# Mutating a minibinder against a bacterial response regulator receiver protein

The target was a bacterial response regulator receiver domain-containing protein.

Target sequence: MPEDAVAQARFHILLVEDNKADVFLMREALEAAGVDANLHVMSDGEKAVTFIDEADEDGATLRPCLVLLDLNLPKKPGIEVLRHLRRSRNCANSLVLVVSSSDSERDRMETASMGANGYFRKPSGYEAYIKIGEVVKGLLLGLSSAPPVTGTERE

Starting binder sequence: QDEFEEDLEKIEKIRKMLREKASPEIRKKVFEKLRSEKGEEAFDKVLSGPSIEEVEKAFEEVIEEAENQ

Computed backbone of the complex, before any changes:
């Protein structure tokens, strides 16, 4: 599949999150895992949709390979951001990790049915929260993977 | 909005300070404090500082408290 031919390029991650402490923790988690990416933070769902639309414009050079998406956002719910992303011309195949304070089975199933690649419940403890960095790293490595020669798959 | 963007910049300065001044164990204690009710309130007060310099100065106290626990 030729879309992975340049998977080794710089990563752009869109973080859609309105809580400043969670932004702080996410940046720390990504650093702890050694994820070296440009992190774009949008504080509400309308700003996230605008970011996605700008990535669809002619001459755009920025496209998020991964979206870290809180479902509970001001202005536009996270589920609507996901729907918009999947309709995008250039971003429809972006990876999505849902990052939510709830562990609702309905939310997990609904987001999975819309193509979310993972679901991470926001934990209260540091060590559990930092594990999101390894989840992100695993998703990003999947983008750069050739067909596995050892039989391992990660998403 | 402008306040959120200003707070993102303050957050990056605080993160840099943490890397330069705190051991990994102290960084963990700071994160755990930030998840507590009192710690979230203290973090909001730190971010409300009128300048990056004042925010950094206030956060140094957070680091010192974590070192003394």
């Amino acid at each position: 599949m030729p879309e992975d031919a340049v998977a080794q390029a710089r990563f752009h991650i869109l973080l859609v999150e309105d809580n400043k402490a969670d932004v702080f923790l996410m940046r720390e988690a990504l650093e702890a895992a050694g994820v070296d990416a440009n992190l774009h933070v949008m504080s509400d769902g309308e700003k996230a949709v605008t970011f996605i639309d700008e990535a669809d414009e002619d001459g755009a050079t920025l496209r998020p390979c991964l979206v870290l998406l809180d479902l509970n956002l001001p202005k536009k719910p996270g589920i609507e951001v996901l729907r918009h992303l999947r309709r995008s011309r250039n971003c429809a195949n972006s990876l999505v990790l849902v990052v939510s304070s709830s562990d609702s089975e309905r939310d997990r199933m609904e987001t999975a049915s819309m193509g979310a690649n993972g679901y991470f419940r926001k934990p209260s403890g540091y060590e559990a929260y930092i594990k999101i960095g390894e989840v992100v790293k695993g998703l990003l490595l999947g983008l750069s993977s050739a067909p596995p020669v050892t039989g391992t798959e990660r998403e | 909005q402008d306040e959120f963007e200003e707070d993102l910049e303050k957050i990056e300065k605080i993160r840099k300070m943490l890397r330069e001044k705190a051991s990994p164990e102290i960084r963990k204690k700071v994160f755990e404090k930030l998840r507590s009710e009192k710690g979230e309130e203290a973090f909001d007060k730190v971010l409300s500082g009128p300048s990056i310099e004042e925010v950094e100065k206030a956060f140094e106290e957070v680091i010192e408290e974590a070192e003394n626990q």

However plausible they seem, the structures and binding effects described here were predicted, not measured.

## Mutant 1: F31Q and L34K

In binder helix 2, Phe31 lay against target Phe24, Leu25, Glu28 and Tyr126, while Leu34 touched Phe24. Replacing them with glutamine and lysine reduced predicted binding. Both new residues still reached Phe24, but Gln31 gave up Leu25 and Glu28, and binder Lys28 came off target Tyr126. Packing was apparently lost with nothing gained in return, though either mutation could have been responsible.

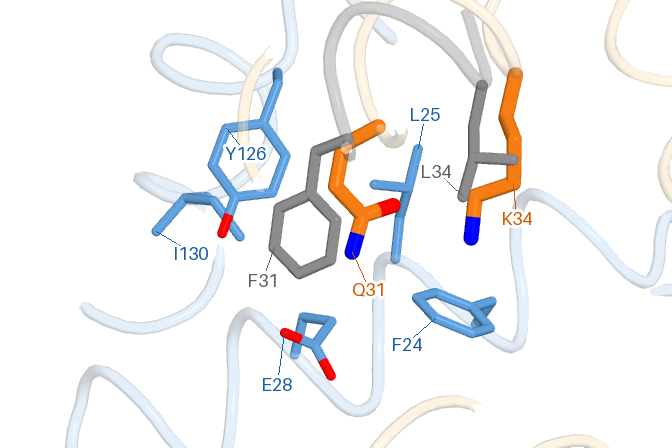
F31Q and L34K near target Phe24, Leu25, Glu28 and Tyr126, with old side chains gray, new ones orange and target residues blue. These views use one predicted model apiece and draw its polar contacts as dashes; the text counts only contacts that most of the models share.

## Mutant 2: F4Q

Phe4, early in binder helix 1, rested on target Lys20, Val41 and Ser43. With glutamine there, predicted affinity decreased. Gln4 hydrogen-bonded to target Ser43, Lys47 and the Val41 backbone, and binder Arg19 gained a salt bridge to target Glu28. The neutral hydrogen bonds probably did not repay the loss of the ring's packing.

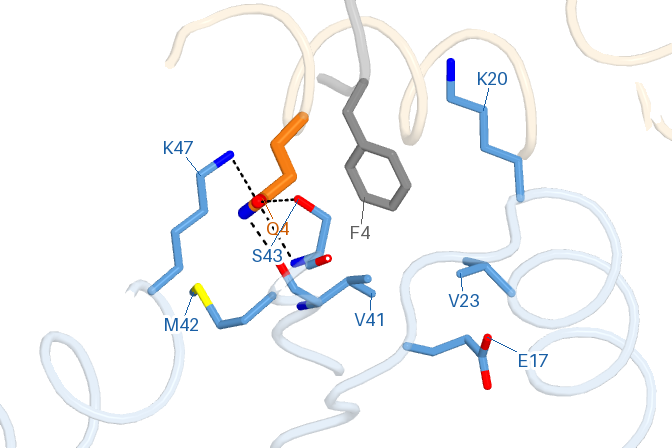
F4Q beside target Lys20, Val41, Ser43 and Lys47.

## Mutant 3: L8Y

Tyrosine replaced Leu8, a helix 1 residue in contact with target Val41. Predicted binding was greatly reduced. Tyr8 kept Val41 and added packing and a hydrogen bond with target Arg27, so the contacts did not explain the loss. The larger ring may have been hard to accommodate.

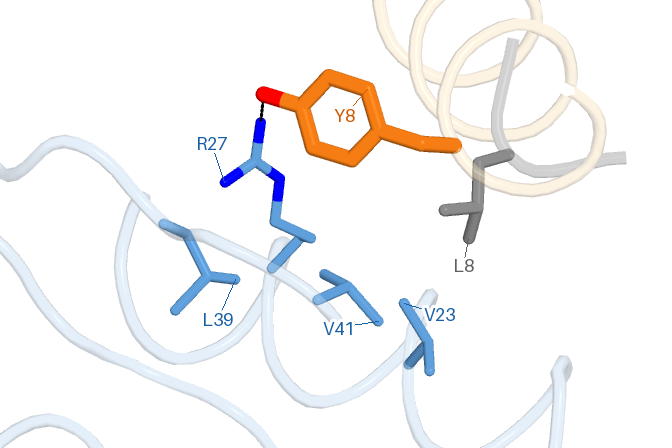
L8Y among target Val23, Arg27, Leu39 and Val41.

## Mutant 4: E12L

Glu12 in helix 1 lay along target Arg27 and formed a salt bridge with it. Leucine left predicted binding essentially unchanged, and the starting design remained the incumbent. Leu12 still leaned on the arginine, suggesting that nonpolar contact could stand in for the charge pair.

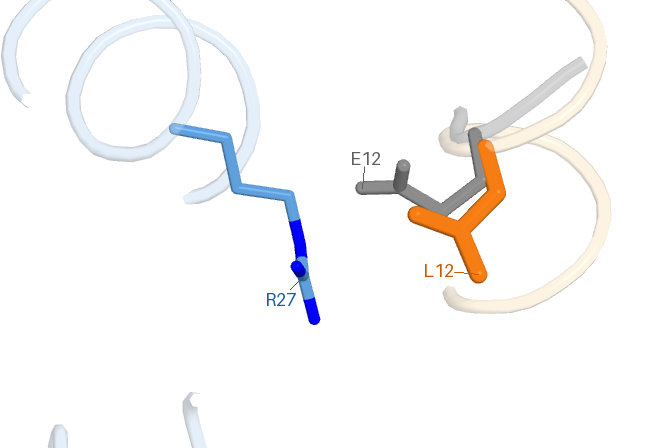
E12L next to target Arg27.

## Mutant 5: D7W and R15K

Both mutations fell in helix 1. Asp7 paired with target Lys20. Arg15 lay across target Phe24, Arg27 and Glu28, hydrogen-bonded to the Arg27 backbone, and formed salt bridges with Glu28 and Glu31. Predicted affinity decreased sharply, and the mutant could not be placed reliably on the target. Tryptophan cannot form a salt bridge, and lysine lacks arginine's broad hydrogen-bonding group, so either change might have mattered.

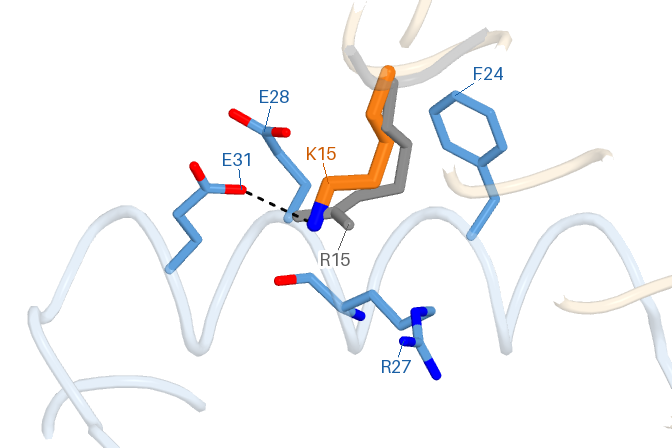
R15K with target Phe24, Arg27, Glu28 and Glu31.

## Mutant 6: I11L

Ile11, which touched target Phe24 from helix 1, became leucine. Predicted affinity stayed about level, and the mutation was not kept. Leu11 reached target Lys20 and Val23 as well as Phe24, and binder Arg19 paired with target Glu28. However, binder Glu12 lost target Arg27, and binder Ile14 lost Phe24. The gains and losses plausibly cancelled.

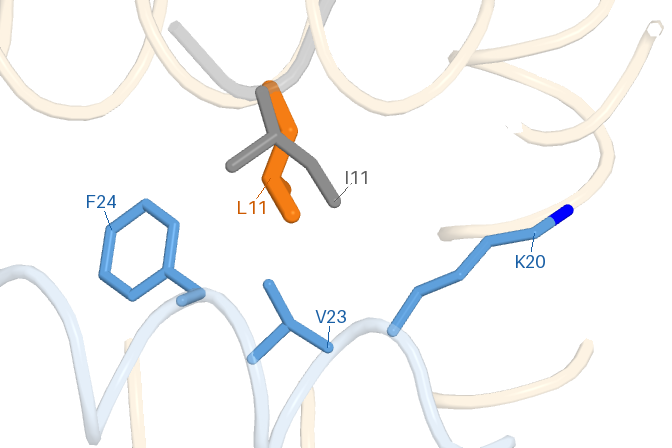
I11L against target Lys20, Val23 and Phe24.

## Mutant 7: R27K

The binder's own Arg27, in helix 2, formed a salt bridge with target Glu28. Exchanging it for lysine made no appreciable difference to predicted binding, so the incumbent stood. Lys27 had no lasting contact with the target, which suggested that this bridge was dispensable.

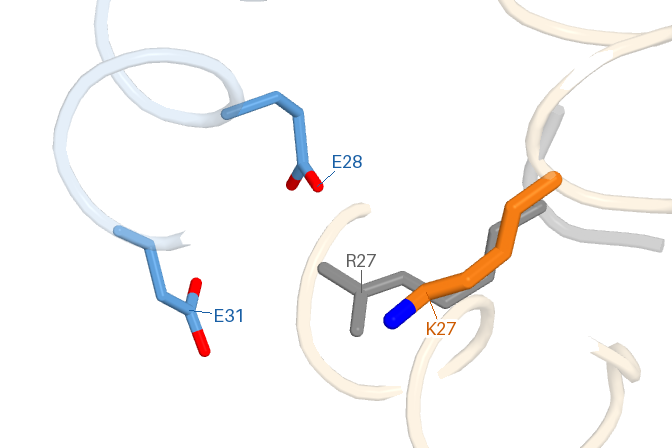
Binder mutation R27K near target Glu28 and Glu31.

## Mutant 8: E12W and R19K

In helix 1, Glu12 paired with target Arg27 and Arg19 with target Glu31. The double mutation decreased predicted affinity. Lys19 preserved its salt bridge, but Trp12 only grazed target Arg27, and binder Arg15 lost its hydrogen bond to that residue's backbone. A looser hold around the target arginine was a possible cause, although the mutations were not tested separately.

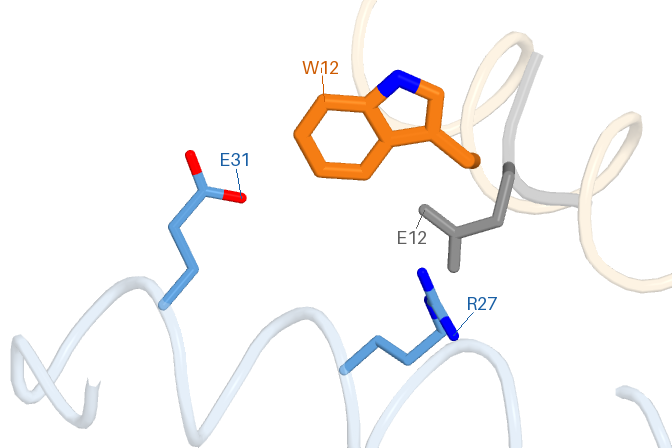
E12W with target Arg27 and Glu31.

## Mutant 9: F4D

Aspartate took the place of Phe4, whose ring had covered target Lys20, Val41 and Ser43. Predicted affinity increased, and this mutant became the incumbent. Asp4 hydrogen-bonded to the side chain and backbone of target Ser43 and formed a salt bridge with Lys47. Elsewhere, binder Ile11 gained target Val23, while binder Arg19 stopped packing against target Glu31. Since neutral glutamine had fared worse than phenylalanine, the negative charge probably made this polar arrangement worthwhile.

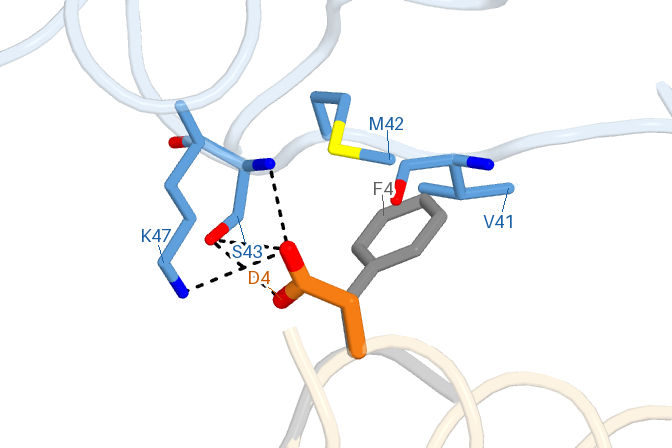
F4D near target Val41, Ser43 and Lys47, with the old binder overlaid on the new pose.

## Mutant 10: I11Y and R15Y

Tyrosines replaced Ile11, which touched target Val23 and Phe24, and Arg15, which bridged target Glu28 and Glu31. A large decrease in predicted affinity followed. Tyr11 traded Val23 for Lys20, and Tyr15 hydrogen-bonded to Glu28 but left Phe24. Binder Asp7 also lost target Lys20, which paired with binder Asp44 instead. Losing the Arg15 salt bridges likely contributed, as may the added bulk at position 11.

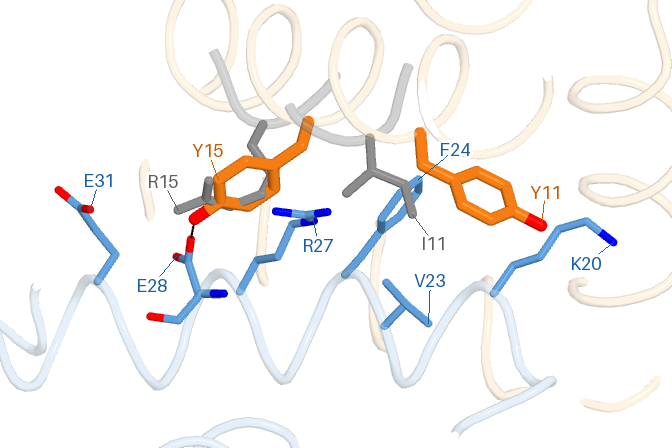
I11Y and R15Y facing target Lys20, Val23, Phe24, Glu28 and Glu31.

## Mutant 11: E12A and E40F

Glu12 was the partner of target Arg27, while Glu40, in helix 3, hydrogen-bonded to target Asn19 and sat near the like-charged Asp22. With alanine and phenylalanine in their places, predicted binding was much reduced. Ala12 made no persistent contact, and Phe40 touched Asn19 without a hydrogen bond. Each mutation removed an interaction, so both may have contributed.

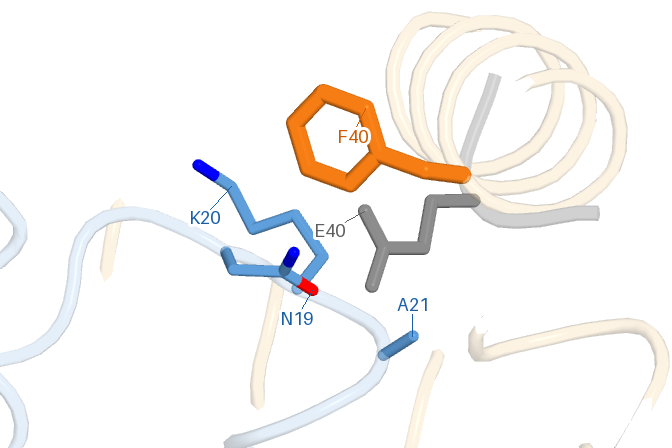
E40F beside target Asn19, Lys20 and Ala21.

## Mutant 12: R15Y and F43E

This mutant changed Arg15, with its bridges to target Glu28 and Glu31, and helix 3 residue Phe43, which nestled against target Lys20, Ala21 and Phe24. Predicted affinity decreased steeply, and the binder shifted on the target. Tyr15 retained packing and hydrogen-bonded to Glu28, but the salt bridges were gone, and Glu43 found no stable partner. Removing a charged anchor and a hydrophobic one together probably unseated the interface.

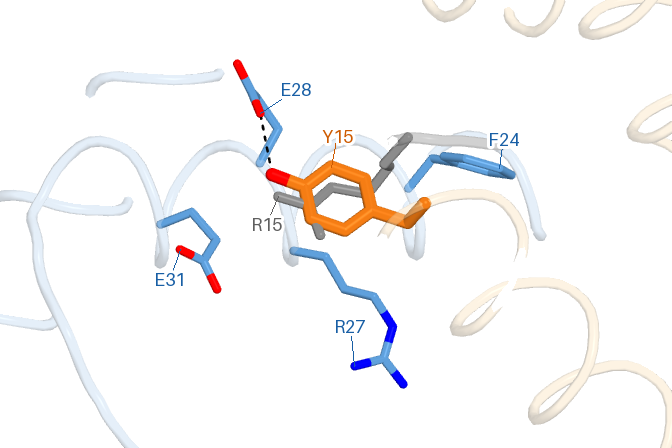
R15Y among target Phe24, Arg27, Glu28 and Glu31.

## Mutant 13: F31R and E32D

In helix 2, Phe31 contacted target Phe24, Leu25, Glu28 and Tyr126, whereas Glu32 only brushed Tyr126. Arginine and aspartate improved predicted binding, and both joined F4D in the incumbent. Arg31 stayed against Tyr126 and formed a salt bridge with Glu28, while Asp32 remained marginal. Binder Arg35 gained contact with target Gly125, and binder Lys28 lost its bridge to target Glu127. Arginine may have repaid the lost aromatic packing with a charge pair that glutamine could not offer, though its effect was not isolated.

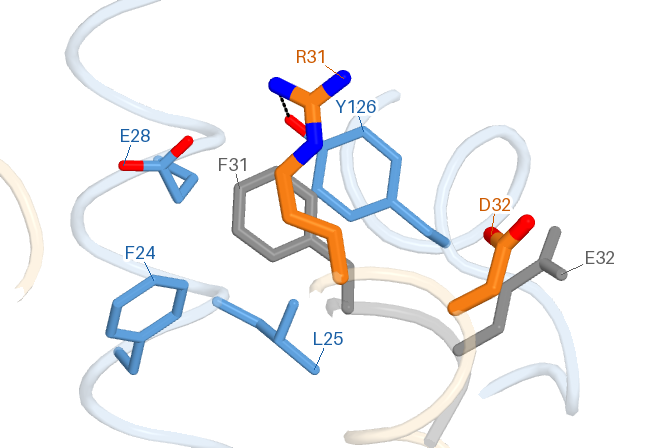
F31R and E32D near target Phe24, Leu25, Glu28 and Tyr126.

## Mutant 14: D7S and R15L

Serine replaced Asp7, the partner of target Lys20, and leucine replaced Arg15, the partner of target Glu28 and Glu31. Predicted binding was reduced. Ser7 still touched Lys20, and Leu15 still lay on target Phe24, Arg27 and Glu28. Binder Leu18 and Arg31 even added packing, which pointed to the missing salt bridges as the likely cost.

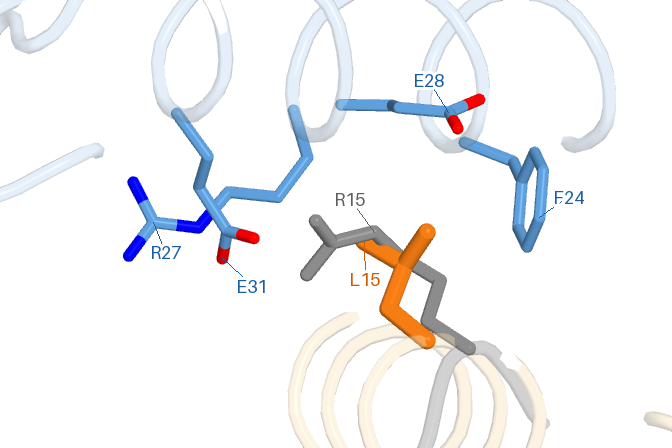
R15L against target Phe24, Arg27, Glu28 and Glu31.

## Mutant 15: E12W and D32M

Glu12, paired with target Arg27, became tryptophan, and Asp32, at the edge of target Tyr126, became methionine. The result was a large decrease in predicted affinity. Neither new side chain held a contact, and binder Arg15 lost its backbone hydrogen bond to target Arg27, as in the earlier E12W mutant. The recurrence suggested that tryptophan disturbed its neighbor, but the contacts did not fully explain the size of the loss.

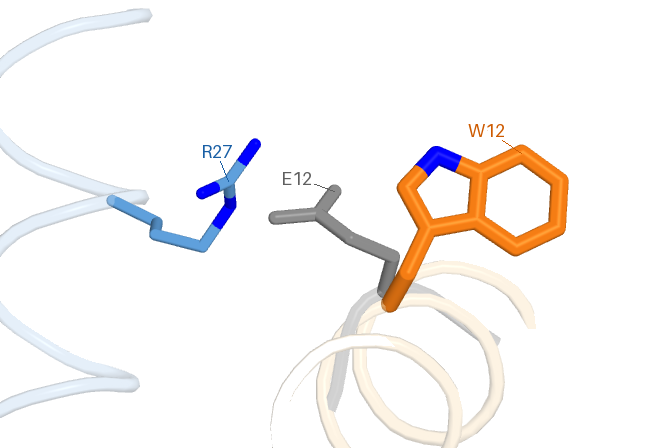
E12W beside target Arg27.

## Mutant 16: R15H and R27N

Binder Arg15 spanned target Phe24, Arg27, Glu28 and Glu31, while the binder's Arg27 by now had no consistent target contact. Histidine and asparagine severely reduced predicted binding, and no dependable bound arrangement emerged. R15H was the likelier cause, since the shorter, mostly neutral histidine would struggle to bridge the glutamates.

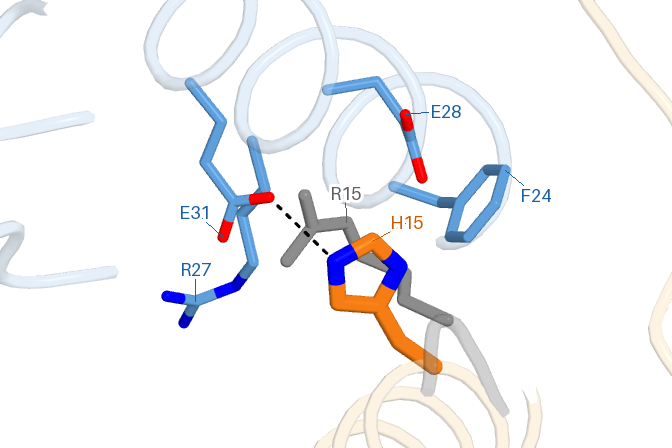
R15H with target Phe24, Arg27, Glu28 and Glu31.

## Mutant 17: D7E and L34E

Glutamates replaced Asp7, which paired with target Lys20, and Leu34, which sat on target Ala21 and Phe24. Predicted affinity decreased greatly. Despite keeping the charge, Glu7 touched Lys20 without a salt bridge, and Glu34 retained Ala21 but lost Phe24. A carboxylate on this nonpolar patch would probably be costly to desolvate, adding to any penalty at position 7.

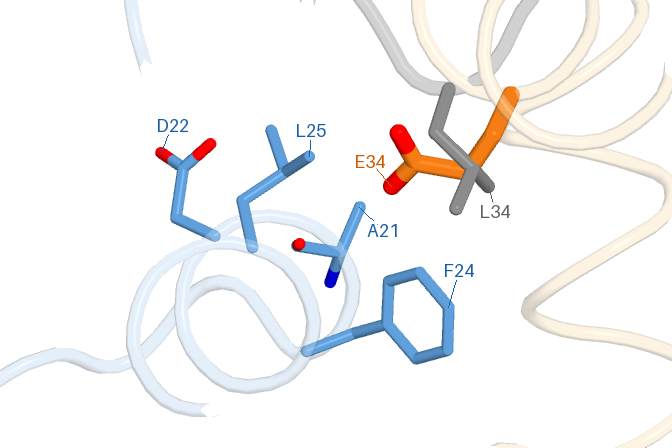
L34E near target Ala21, Asp22, Phe24 and Leu25.

## Mutant 18: F43Y

This mutation added a hydroxyl to Phe43, the ring lying against target Lys20, Ala21 and Phe24. Predicted binding was sharply reduced, and the binder's placement became too uncertain to assign contacts. The site may have had neither room nor a hydrogen-bond partner for the hydroxyl.

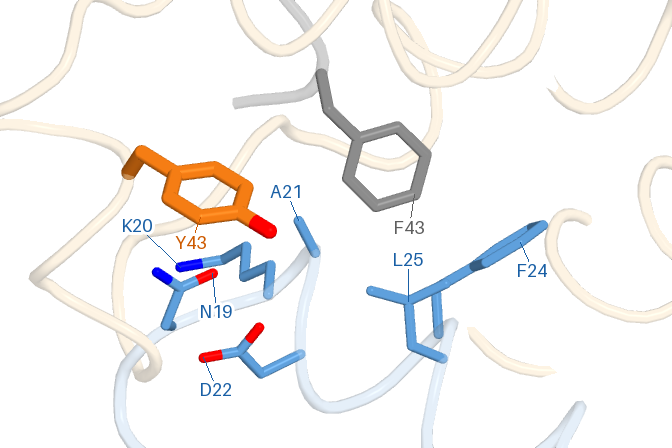
F43Y overlaid on the earlier design's pose, near target Lys20, Ala21 and Phe24.

## Mutant 19: E25K and E40Q

Glu25 in helix 2 had no regular contact with the target, while Glu40 hydrogen-bonded to target Asn19 close to Asp22. With lysine and glutamine, predicted affinity increased, and the mutant became the incumbent. Gln40 kept the hydrogen bond and gained packing on target Ala21, whereas Lys25 stayed unengaged. Relief of repulsion from Asp22 was a plausible reason, though Lys25 could have helped through overall charge.

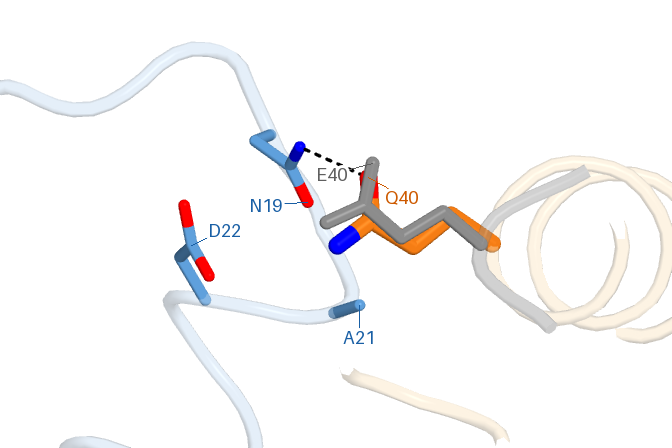
E40Q beside target Asn19, Ala21 and Asp22.

## The design carrying F4D, E25K, F31R, E32D and E40Q

This last incumbent was the best design overall. Its predicted binding was greatly improved over the start, and its interface was modelled with confidence.

Final binder sequence: QDEDEEDLEKIEKIRKMLREKASPKIRKKVRDKLRSEKGQEAFDKVLSGPSIEEVEKAFEEVIEEAENQ

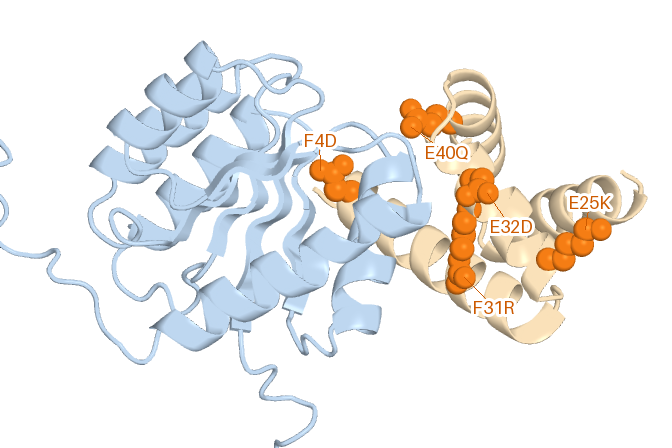
The final complex, with the target pale blue, the binder pale orange and side chains that differ from the start as orange spheres.

## What the predictions favored

The predictions favored a nonpolar center, with binder Ile11, Leu34 and Phe43 around target Phe24, and binder Leu8 on target Val41. Leucine was tolerated at position 11, but tyrosine alone was very costly at 8 or 43. Mutants that put a charge at 34 or 43 also lost ground, although each carried a second mutation.

Around that center, they favored side chains matched to the target's charges and polar groups. In helix 1, these were Asp4 for target Ser43 and Lys47, Asp7 for target Lys20, and Arg15 for target Glu28 and Glu31. Every mutant that replaced Asp7 or Arg15 had lower predicted affinity, though neither residue was changed alone. In helix 2, Arg31 paired with target Glu28, and the never-mutated Arg35 with target Asp22. In helix 3, neutral Gln40 held target Asn19 without placing a negative charge beside Asp22.

Binder position 12 accepted leucine, and position 27 lysine, so not every salt bridge appeared essential. The predictions argued mainly against enlarging the central nonpolar residues, putting tryptophan at position 12, giving up Arg15, and trading aromatic packing for a polar side chain that gained no charge pair.